Researcher: The binder lies across a helical face of the target, UPF0122 protein GX082_06655 from Eubacteriales, and I want to know what that face rewards. The sequence may be one domain of the protein.

Target sequence: MDMKEVVRIGLLMDLYENLLTERQRDIMHQYINEDFSLNEISELTGVTRQAAHDTVKKSIHRLERFEKALGLIKHNDELRQKLKNIKEKLNDAGVRIADKELDELISEI

Starting binder, a 68-residue minibinder: MNEFARRIRRISRDDPQYRRKIRLVAYDILQAGVTDRESLEEIVAALEPHVGTAEGRRAADYLRRLLA

Predicted starting complex, target first:
Amino acid sequence: MDMKEVVRIGLLMDLYENLLTERQRDIMHQYINEDFSLNEISELTGVTRQAAHDTVKKSIHRLERFEKALGLIKHNDELRQKLKNIKEKLNDAGVRIADKELDELISEI
Amino acid sequence: MNEFARRIRRISRDDPQYRRKIRLVAYDILQAGVTDRESLEEIVAALEPHVGTAEGRRAADYLRRLLA
Repeated sequence: MDMKEVVRIGLLMDLYENLLTERQRDIMHQYINEDFSLNEISELTGVTRQAAHDTVKKSIHRLERFEKALGLIKHNDELRQKLKNIKEKLNDAGVRIADKELDELISEI
Repeated sequence: MNEFARRIRRISRDDPQYRRKIRLVAYDILQAGVTDRESLEEIVAALEPHVGTAEGRRAADYLRRLLA
């Protein structure tokens, strides 16, 4: 899995993990947050390596379906871009008093 | 100093959203497509305190490969 995919899955988990089953969420935390291999997950949970892999694959598909329906990553990307554009317009006018607040919002959404 | 490096240095390990903030800055770095050596070196240096997490380690390792 490349860097772009891992980062995206992490963002999907931030938004939608509570819509997964407890089993799916726990295995995804081990896989993404703790960077455990499928073999390590198998040892920790007692399922086969193939069962852990199937759970990860199914969980990613569910997360992507939630995003297709709800679009929260897409919405947050658009909002972040609007904030950057506002910051640029203010900076072009010589106004920097809002820089700290704008930077904080951009770093959170 | 590079804006991403500055942003990373402000992230506190005690922040309730610590992992999310590291993940989000990594996402923004990838979207920006940073290629100049000085900026990459500054960002990697800023990430060094965060490599105890999977997110910080992956981001730092990715950027180190671009420097190699």

Which target residues are covered, and by what?

Modeller: Three patches, all in the target. Met3, Val6, Val7, Gly10 and Leu11 form a greasy strip, with Asp14 at its end. Asn33, Glu34 and Asp35 add polar and acidic groups. Arg80, Lys84 and Lys87 bring positive charge, near Asp103, Ser107 and Glu108. The binder answers mostly with helix 2, where Arg19, Arg20, Arg23, Leu24, Tyr27, Asp28 and Leu30 make contact. Arg57, Arg58 and Tyr62 on helix 4 and Glu3 and Arg7 on helix 1 add to it. Every structure and every ranking here is computed, a model's reasonable guess and not a measurement. Each variant is compared with the template, the best design so far, and replaces it only if it ranks higher.

Researcher: Start with p.Leu24Asp + p.Arg58Lys, on helices 2 and 4. How does it fare?

Modeller: It is predicted to be severely damaging, so the template stays. In the template, Leu24 packs against target Leu11, Glu108 and Ile109, while Arg58 pairs with Asp35, hydrogen-bonds to the backbone of Ile32 and lies on Met3 and Val6. The variant has no reliable modelled placement, so its new contacts can't be read. A likely factor is Asp24, which puts negative charge in a greasy spot beside Glu108.

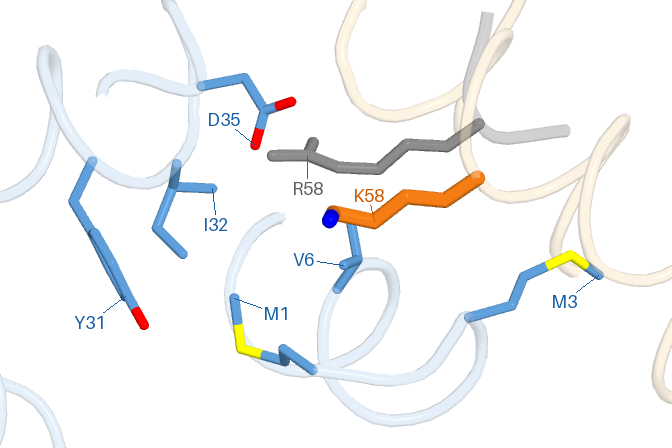
Close-up of p.Arg58Lys, with the old side chain gray, the new one orange and the target's Met3, Val6, Ile32 and Asp35 among the residues in blue. Only one of the repeated predictions is pictured each time, with dashes for its possible hydrogen bonds; the discussion ignores those that don't recur across predictions.

Researcher: Next, p.Arg20Lys + p.Arg23Asn, both on helix 2?

Modeller: This variant is a poorer predicted binder than the template. Lys20 keeps what Arg20 had, packing on Asp14 and a hydrogen bond to the backbone of Glu108. Arg23 had packed on Gly10, paired with Asp14 and hydrogen-bonded to Asn33; Asn23 only grazes Val7, Gly10 and Leu11. Neighbouring Arg19 also loses its contacts with Asn33 and Glu34. Neutral Asn cannot form a salt bridge with Asp14, which may be part of the cost.

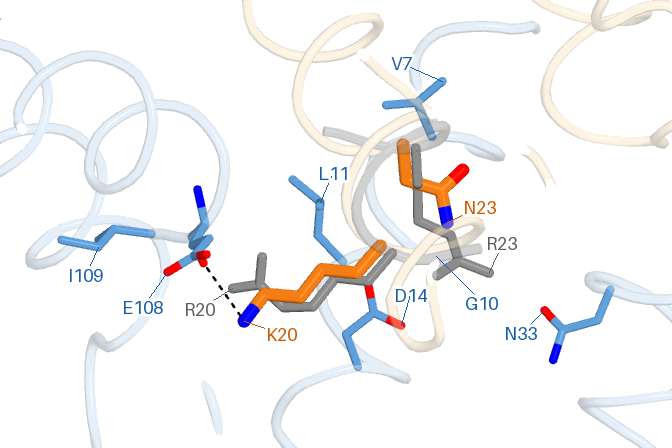
Close-up of p.Arg20Lys + p.Arg23Asn, with the target's Gly10, Asp14, Asn33 and Glu108 among the residues drawn.

Researcher: And p.Leu24Phe + p.Tyr62Leu, which swaps one greasy side chain for another on helices 2 and 4?

Modeller: It underperforms in silico by a wide margin. Leu24 sits on Leu11, Glu108 and Ile109, and Tyr62 packs on Met3. No dependable pose emerges for the variant, so the contacts don't say what goes wrong. Both new residues are hydrophobic, so greasiness alone is evidently not enough; size or shape may matter.

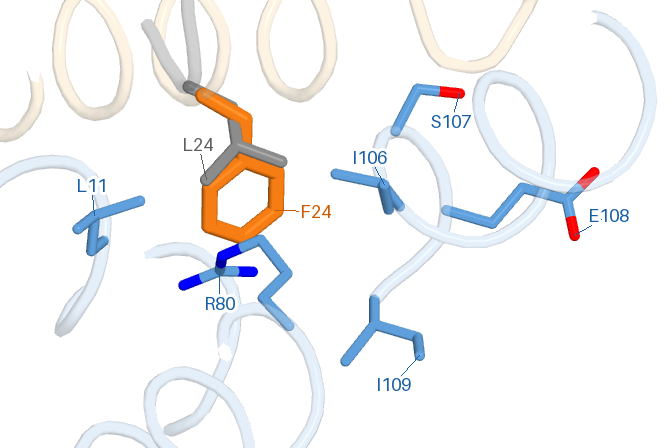
Close-up of p.Leu24Phe, with the target's Leu11, Ser107, Glu108 and Ile109 among the residues drawn.

Researcher: What about p.Arg19Leu + p.Leu24Gln on helix 2?

Modeller: This pair is predicted to diminish binding. Arg19 had a salt bridge with Glu34 and a hydrogen bond to the backbone of Asn33, and Leu19 holds on to nothing. Gln24 leaves Leu11, Glu108 and Ile109 and turns to Arg80, packing and hydrogen-bonding there. Tyr27 also loses its contacts with Asp77. Uncharged Leu19 cannot replace the pairing with Glu34, a plausible share of the loss.

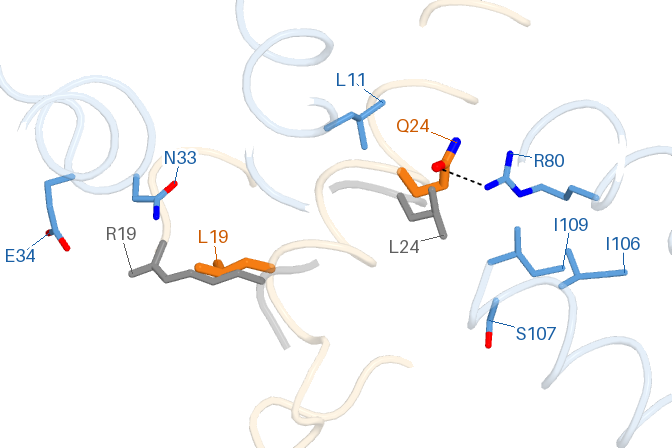
Close-up of p.Arg19Leu + p.Leu24Gln, with the target's Leu11, Asn33, Glu34 and Arg80 among the residues drawn.

Researcher: Then p.Arg10Ser + p.Arg23His, on helices 1 and 2?

Modeller: Strongly damaging, by prediction. Arg10 had only a light touch on Asp103, and Ser10 has no lasting contact. His23 still packs on Gly10, adds Leu11 and hydrogen-bonds to Asp14, but the salt bridge there and the bond to Asn33 are gone. Arg19 again loses Asn33 and Glu34. His usually carries less positive charge than Arg, which would suit Asp14 less well.

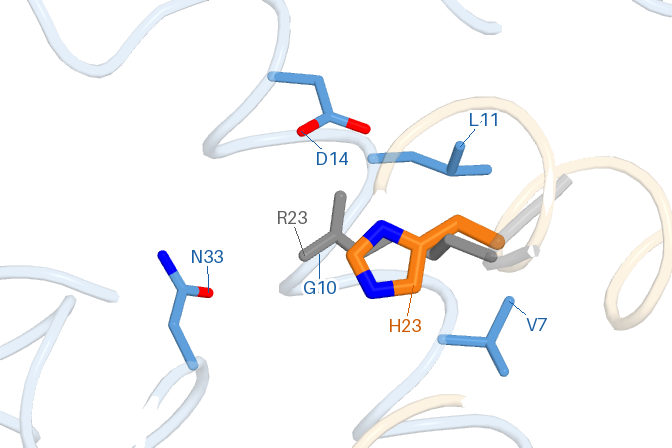
Close-up of p.Arg23His, with the target's Gly10, Leu11, Asp14 and Asn33 among the residues drawn.

Researcher: How does p.Arg10Tyr + p.Tyr62Gly do, on helices 1 and 4?

Modeller: The template outperforms it in silico. Tyr10 finds no stable partner, where Arg10 had at least brushed Asp103. Tyr62 had packed on Met3, and Gly62 hardly reaches it. Arg20 gains a salt bridge with Asp14, but Arg19 loses the one with Glu34. Gly has no side chain to cover Met3, which probably contributes.

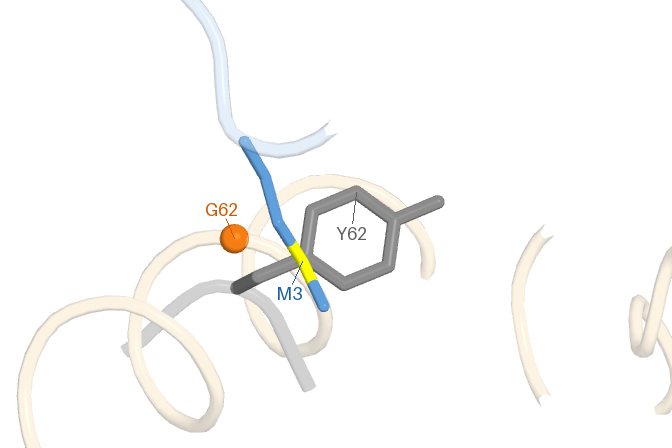
Close-up of p.Tyr62Gly beside the target's Met3.

Researcher: p.Glu3Asp + p.Arg58Pro, on helices 1 and 4?

Modeller: A poorer predicted binder. Glu3 sits near Asp103, an unfavourable match of like charges, and Asp3 shifts to a faint contact with Lys87. Pro58 packs on Met3 and Val7, but everything Arg58 had at Asp35 and the backbone of Ile32 disappears. Arg19 loses Asn33 and Glu34 as well. Pro has no charge to offer Asp35, a reasonable partial explanation.

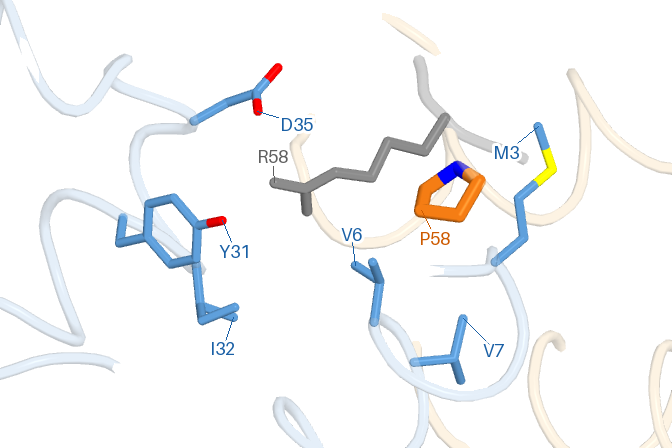
Close-up of p.Arg58Pro, with the target's Met3, Val7, Ile32 and Asp35 among the residues drawn.

Researcher: Now p.Glu55Trp + p.Tyr62Glu, both on helix 4?

Modeller: Predicted to be badly damaging. Glu55 only skims Asn33 in the template, whereas Tyr62 packs on Met3. The model gives no trustworthy placement for the new pair. The charge on Glu62 is a poor match for greasy Met3, though the bulky Trp55 could equally be to blame.

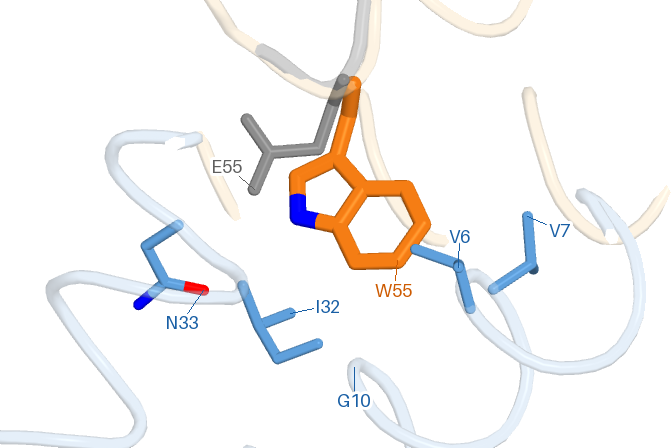
Close-up of p.Glu55Trp, with the target's Val6, Gly10, Ile32 and Asn33 among the residues drawn.

Researcher: And p.Arg23Tyr + p.Tyr62Phe, on helices 2 and 4?

Modeller: Far below the template in predicted binding. Arg23 holds Gly10, Asp14 and Asn33, and Tyr62 covers Met3. Again no clear pose is available to compare. Tyr23 lacks the positive charge that pairs with Asp14, which fits the result. Phe62 stays aromatic, and its own effect cannot be separated.

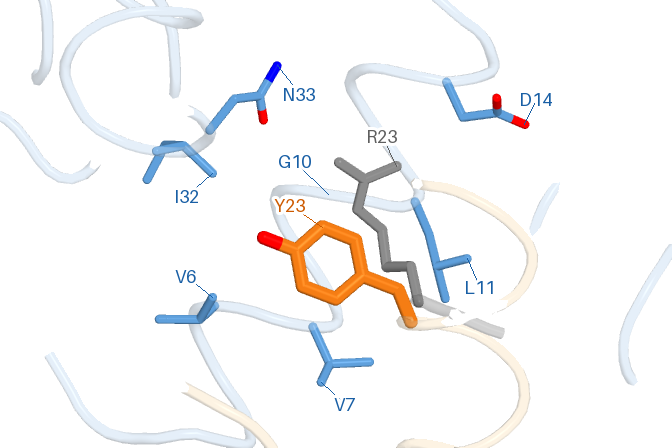
Close-up of p.Arg23Tyr, with the target's Gly10, Leu11, Asp14 and Asn33 among the residues drawn.

Researcher: What of p.Arg20Pro + p.Asp61Arg, on helices 2 and 4?

Modeller: It is a much poorer predicted binder. Pro20 still packs on Asp14 but gives up the hydrogen bond to the backbone of Glu108. Asp61 had no steady partner, and Arg61 only grazes Asp35. Leu24 even gains packing on Arg80 and Ser107, and Leu30 on Val7. One lost hydrogen bond seems too little for so large a drop; the contacts leave it largely unexplained.

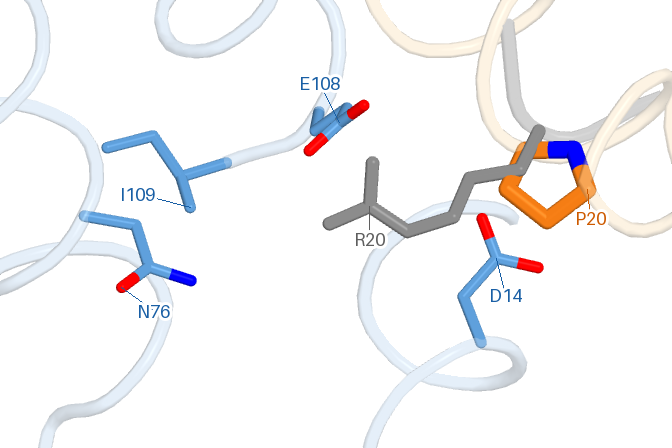
Close-up of p.Arg20Pro, with the target's Asp14, Glu108 and Ile109 among the residues drawn.

Researcher: p.Arg19Tyr + p.Tyr27Ser, both on helix 2?

Modeller: A large predicted loss. Tyr19 does make contact, packing on Asn33 and hydrogen-bonding to Glu34, though without Arg19's salt bridge. Tyr27 had packed on Val7, Leu11 and Asp77 and hydrogen-bonded to Asp77; Ser27 scarcely meets Val7. Ser is too small to fill the space of an aromatic ring, a likely contributor.

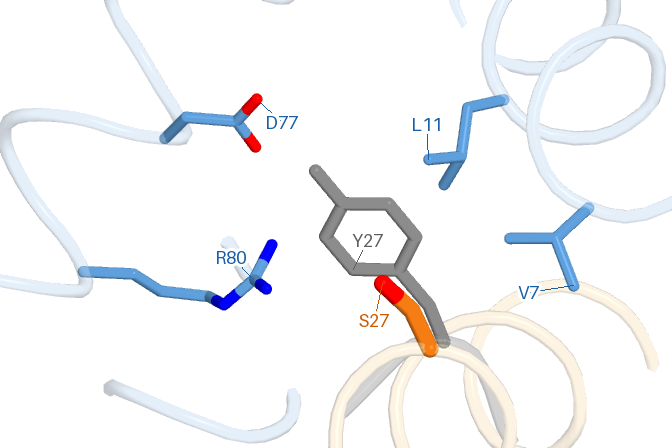
Close-up of p.Tyr27Ser, with the target's Val7, Leu11, Asp77 and Arg80 drawn.

Researcher: How about p.Arg20Lys + p.Leu24Ala on helix 2?

Modeller: It too falls far behind the template in silico. Arg20 touches Asp14 and the backbone of Glu108, and Leu24 packs on Leu11, Glu108 and Ile109. The variant's pose is too uncertain to yield contacts. Ala24 is greasy but small, so it probably covers less of that patch.

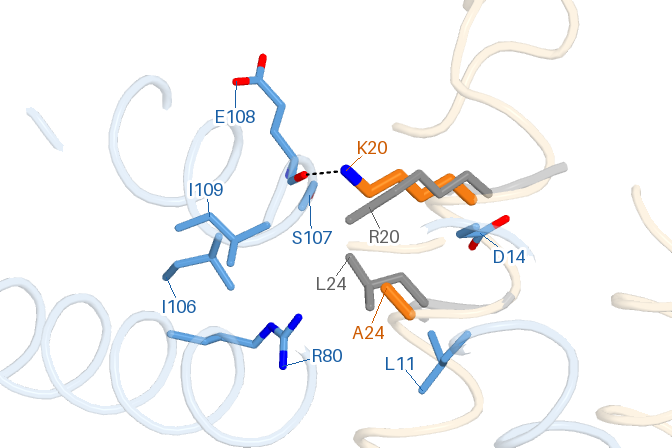
Close-up of p.Arg20Lys + p.Leu24Ala, with the target's Leu11, Asp14, Glu108 and Ile109 among the residues drawn.

Researcher: p.Arg20Asp + p.Tyr27Ser, also on helix 2?

Modeller: Predicted to be heavily damaging. The template's Arg20 lies by Asp14 and Glu108, and its Tyr27 by Val7, Leu11 and Asp77. No firm placement comes out for the replacements. Asp20 would bring negative charge towards two acidic residues, so repulsion is a fair suspicion, alongside the lost ring at 27.

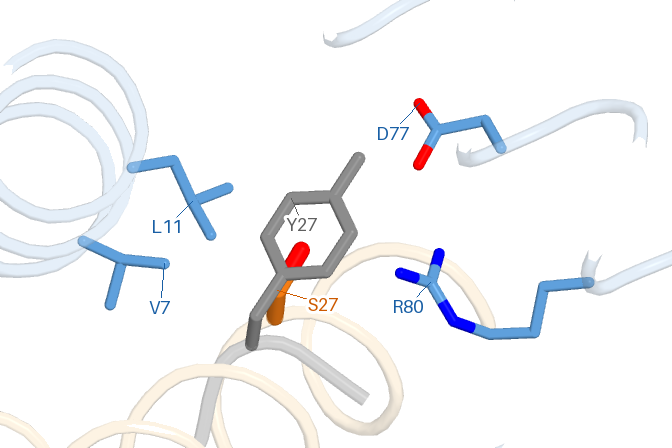
Close-up of p.Tyr27Ser in the variant that also carries p.Arg20Asp, with the target's Val7, Leu11, Asp77 and Arg80 drawn.

Researcher: And p.Arg7Thr + p.Arg19Tyr, on helices 1 and 2?

Modeller: Binding is predicted to drop sharply. Arg7 had packed on Ser107, and Arg19 had held Glu34 and the backbone of Asn33; neither Thr7 nor Tyr19 keeps a lasting contact. Leu24 also loses Glu108, Tyr27 its hydrogen bond to Asp77, and Arg58 its packing on Met3. Tyr19 lacks the charge to pair with Glu34, which may explain part of this.

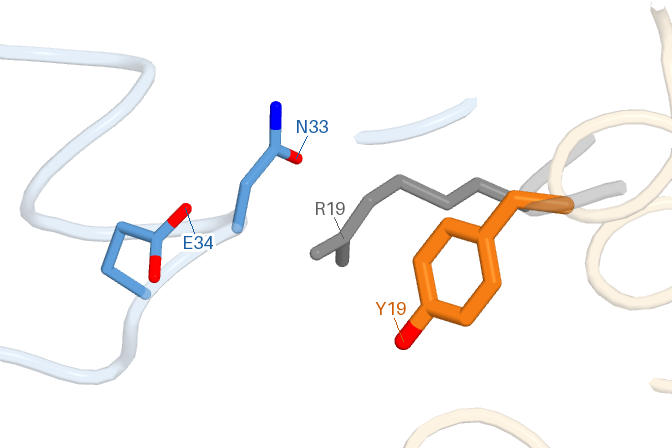
Close-up of p.Arg19Tyr, with the target's Asn33 and Glu34 drawn.

Researcher: p.Leu30Phe + p.Ala59Phe, on helices 2 and 4?

Modeller: This variant outperforms the template in silico and becomes the new template, with both replacements carried forward. Leu30 had packed on Met3 and Lys4; Phe30 keeps both and adds Val7. Ala59 had barely met Met3, and Phe59 packs on it. There are costs: Arg7 leaves Ser107, Arg19 loses the backbone of Asn33, and Arg57 its salt bridge with Asp35. More aromatic surface on a greasy patch is the likely gain, but the two Phe residues are not tested apart.

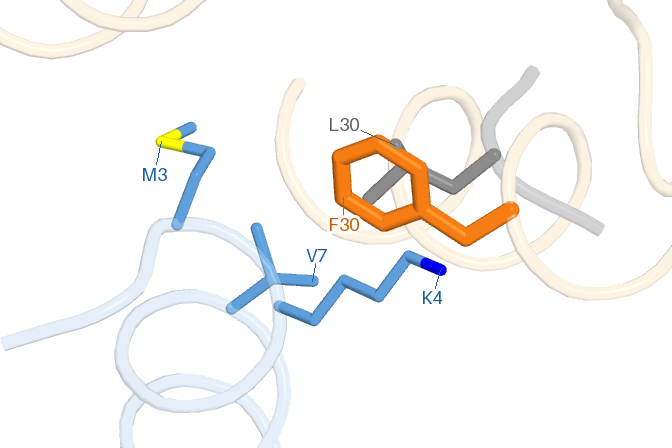
Close-up of p.Leu30Phe, with the target's Met3, Lys4 and Val7 drawn.

Researcher: On that template, p.Arg20Pro + p.Tyr27His, both on helix 2?

Modeller: The pair is predicted to be advantageous, and this variant is now the template. Arg20 had a salt bridge with Asp14 and hydrogen bonds to the backbone of Glu108 and Ile109; Pro20 merely packs on Asp14. His27 keeps Leu11 and Asp77, including the hydrogen bond, but gives up Val7. Elsewhere, Arg10 packs on Asp103 and Leu24 moves from Leu11 onto Arg80 and Ser107. His27 can still act as a polar aromatic at Asp77, yet the contacts do not show clearly why the whole improves. Pro20 accompanied a large loss earlier, in another pairing and on another template.

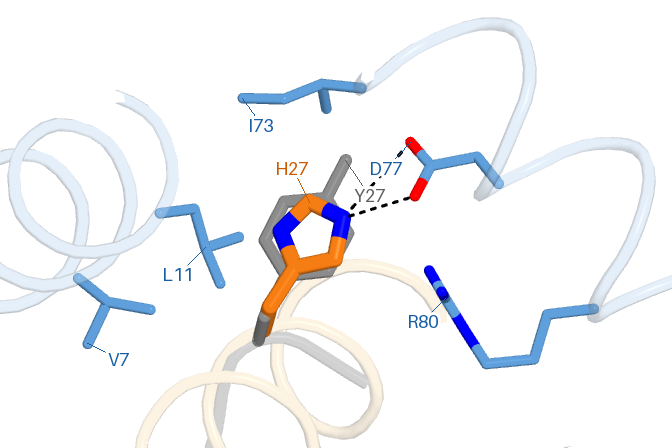
Close-up of p.Tyr27His, with the target's Val7, Leu11, Asp77 and Arg80 among the residues drawn.

Researcher: Against this template, p.Arg23Ala + p.Leu24Asn on helix 2?

Modeller: Far poorer as a predicted binder. Arg23 packs on Gly10 and Asp14, pairs with Asp14 and hydrogen-bonds to Asn33, while Ala23 only packs on Leu11. Leu24 covers Arg80, Ser107, Glu108 and Ile109, and Asn24 keeps just a hydrogen bond to the backbone of Ile109. Losing charge at one position and greasy bulk at the next plausibly accounts for much of it.

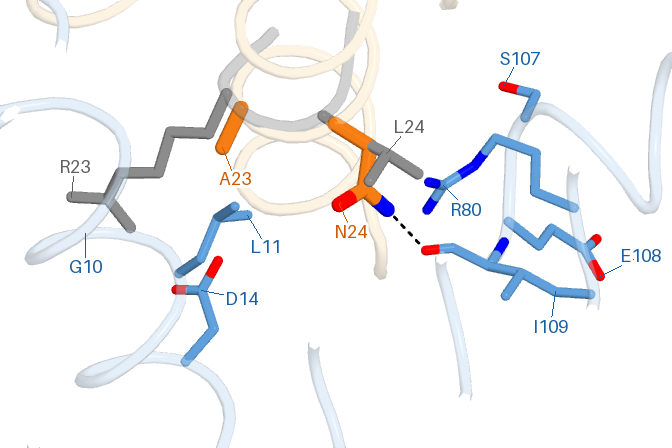
Close-up of p.Arg23Ala + p.Leu24Asn, with the target's Gly10, Asp14, Arg80 and Glu108 among the residues drawn.

Researcher: And p.Pro20Ser + p.Leu24Tyr on helix 2?

Modeller: Predicted binding falls a long way, and the template holds. Ser20 swaps packing on Asp14 for a hydrogen bond to it. Tyr24 packs on Leu11 and Arg80 but loses Ser107, Glu108 and Ile109. Arg10 also loses its packing and salt bridge with Asp103. Tyr is larger and more polar than Leu, which may suit this spot less.

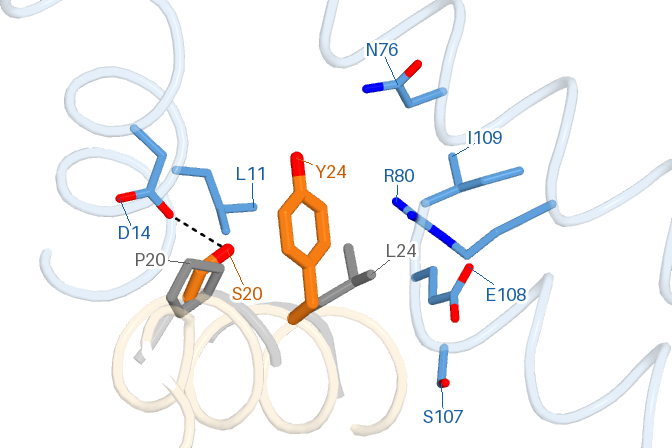
Close-up of p.Pro20Ser + p.Leu24Tyr, with the target's Leu11, Asp14, Arg80 and Glu108 among the residues drawn.

Researcher: So which design stands at the end?

Modeller: The template carrying p.Arg20Pro + p.Tyr27His + p.Leu30Phe + p.Ala59Phe. It is predicted to be a far better binder than the starting design.

Final binder: MNEFARRIRRISRDDPQYRPKIRLVAHDIFQAGVTDRESLEEIVAALEPHVGTAEGRRFADYLRRLLA

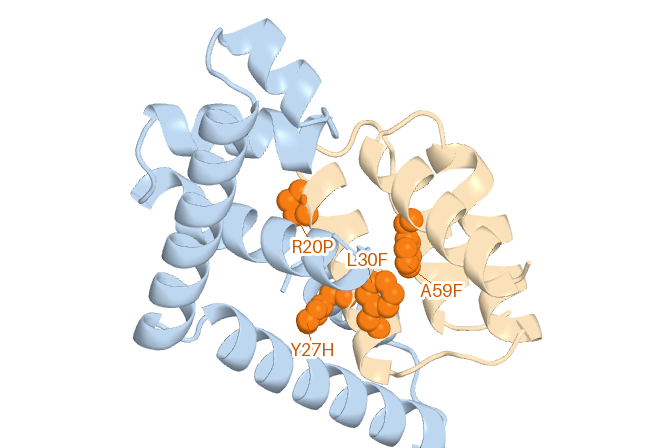
The whole final complex, with the target pale blue, the binder pale orange and the side chains that differ from the start shown as orange spheres.

Researcher: What, then, does this target want from a binder?

Modeller: The predictions favor a positive charge at binder position 23, where Arg meets target Asp14 and Asn33; Asn, His, Tyr and Ala all came with losses. They favor Leu at 24, against Arg80, Ser107, Glu108 and Ile109. Polar, acidic, smaller and aromatic replacements there all ranked lower. Arg58 looks worth keeping for Asp35 and the backbone of Ile32, since variants with Lys or Pro fell behind.

Around target Met3, the predictions favor aromatic side chains: Phe30 and Phe59 together, with Tyr62 kept. Leu, Gly, Glu and even Phe at 62 appeared only in losing variants. At 27, an aromatic that can hydrogen-bond to Asp77 seems to fit: Tyr and His both serve, while Ser came with large losses.

Two positions need more caution. Arg19 beat Leu and Tyr, yet in the final model it only packs on Asn33, so its salt bridge with Glu34 may not be essential. Position 20 depends on its surroundings, as Pro appears in both a losing and a winning pair, while Asp there sits in a variant that did badly.

What to avoid, then, is acidic residues facing Asp14 or Glu108, small side chains where Leu24 or the ring at 27 sits, and loss of the positive charge at 23 or 58. Every variant changed two positions at once, so these are leanings rather than isolated effects, and whether any of these designs really binds is unknown.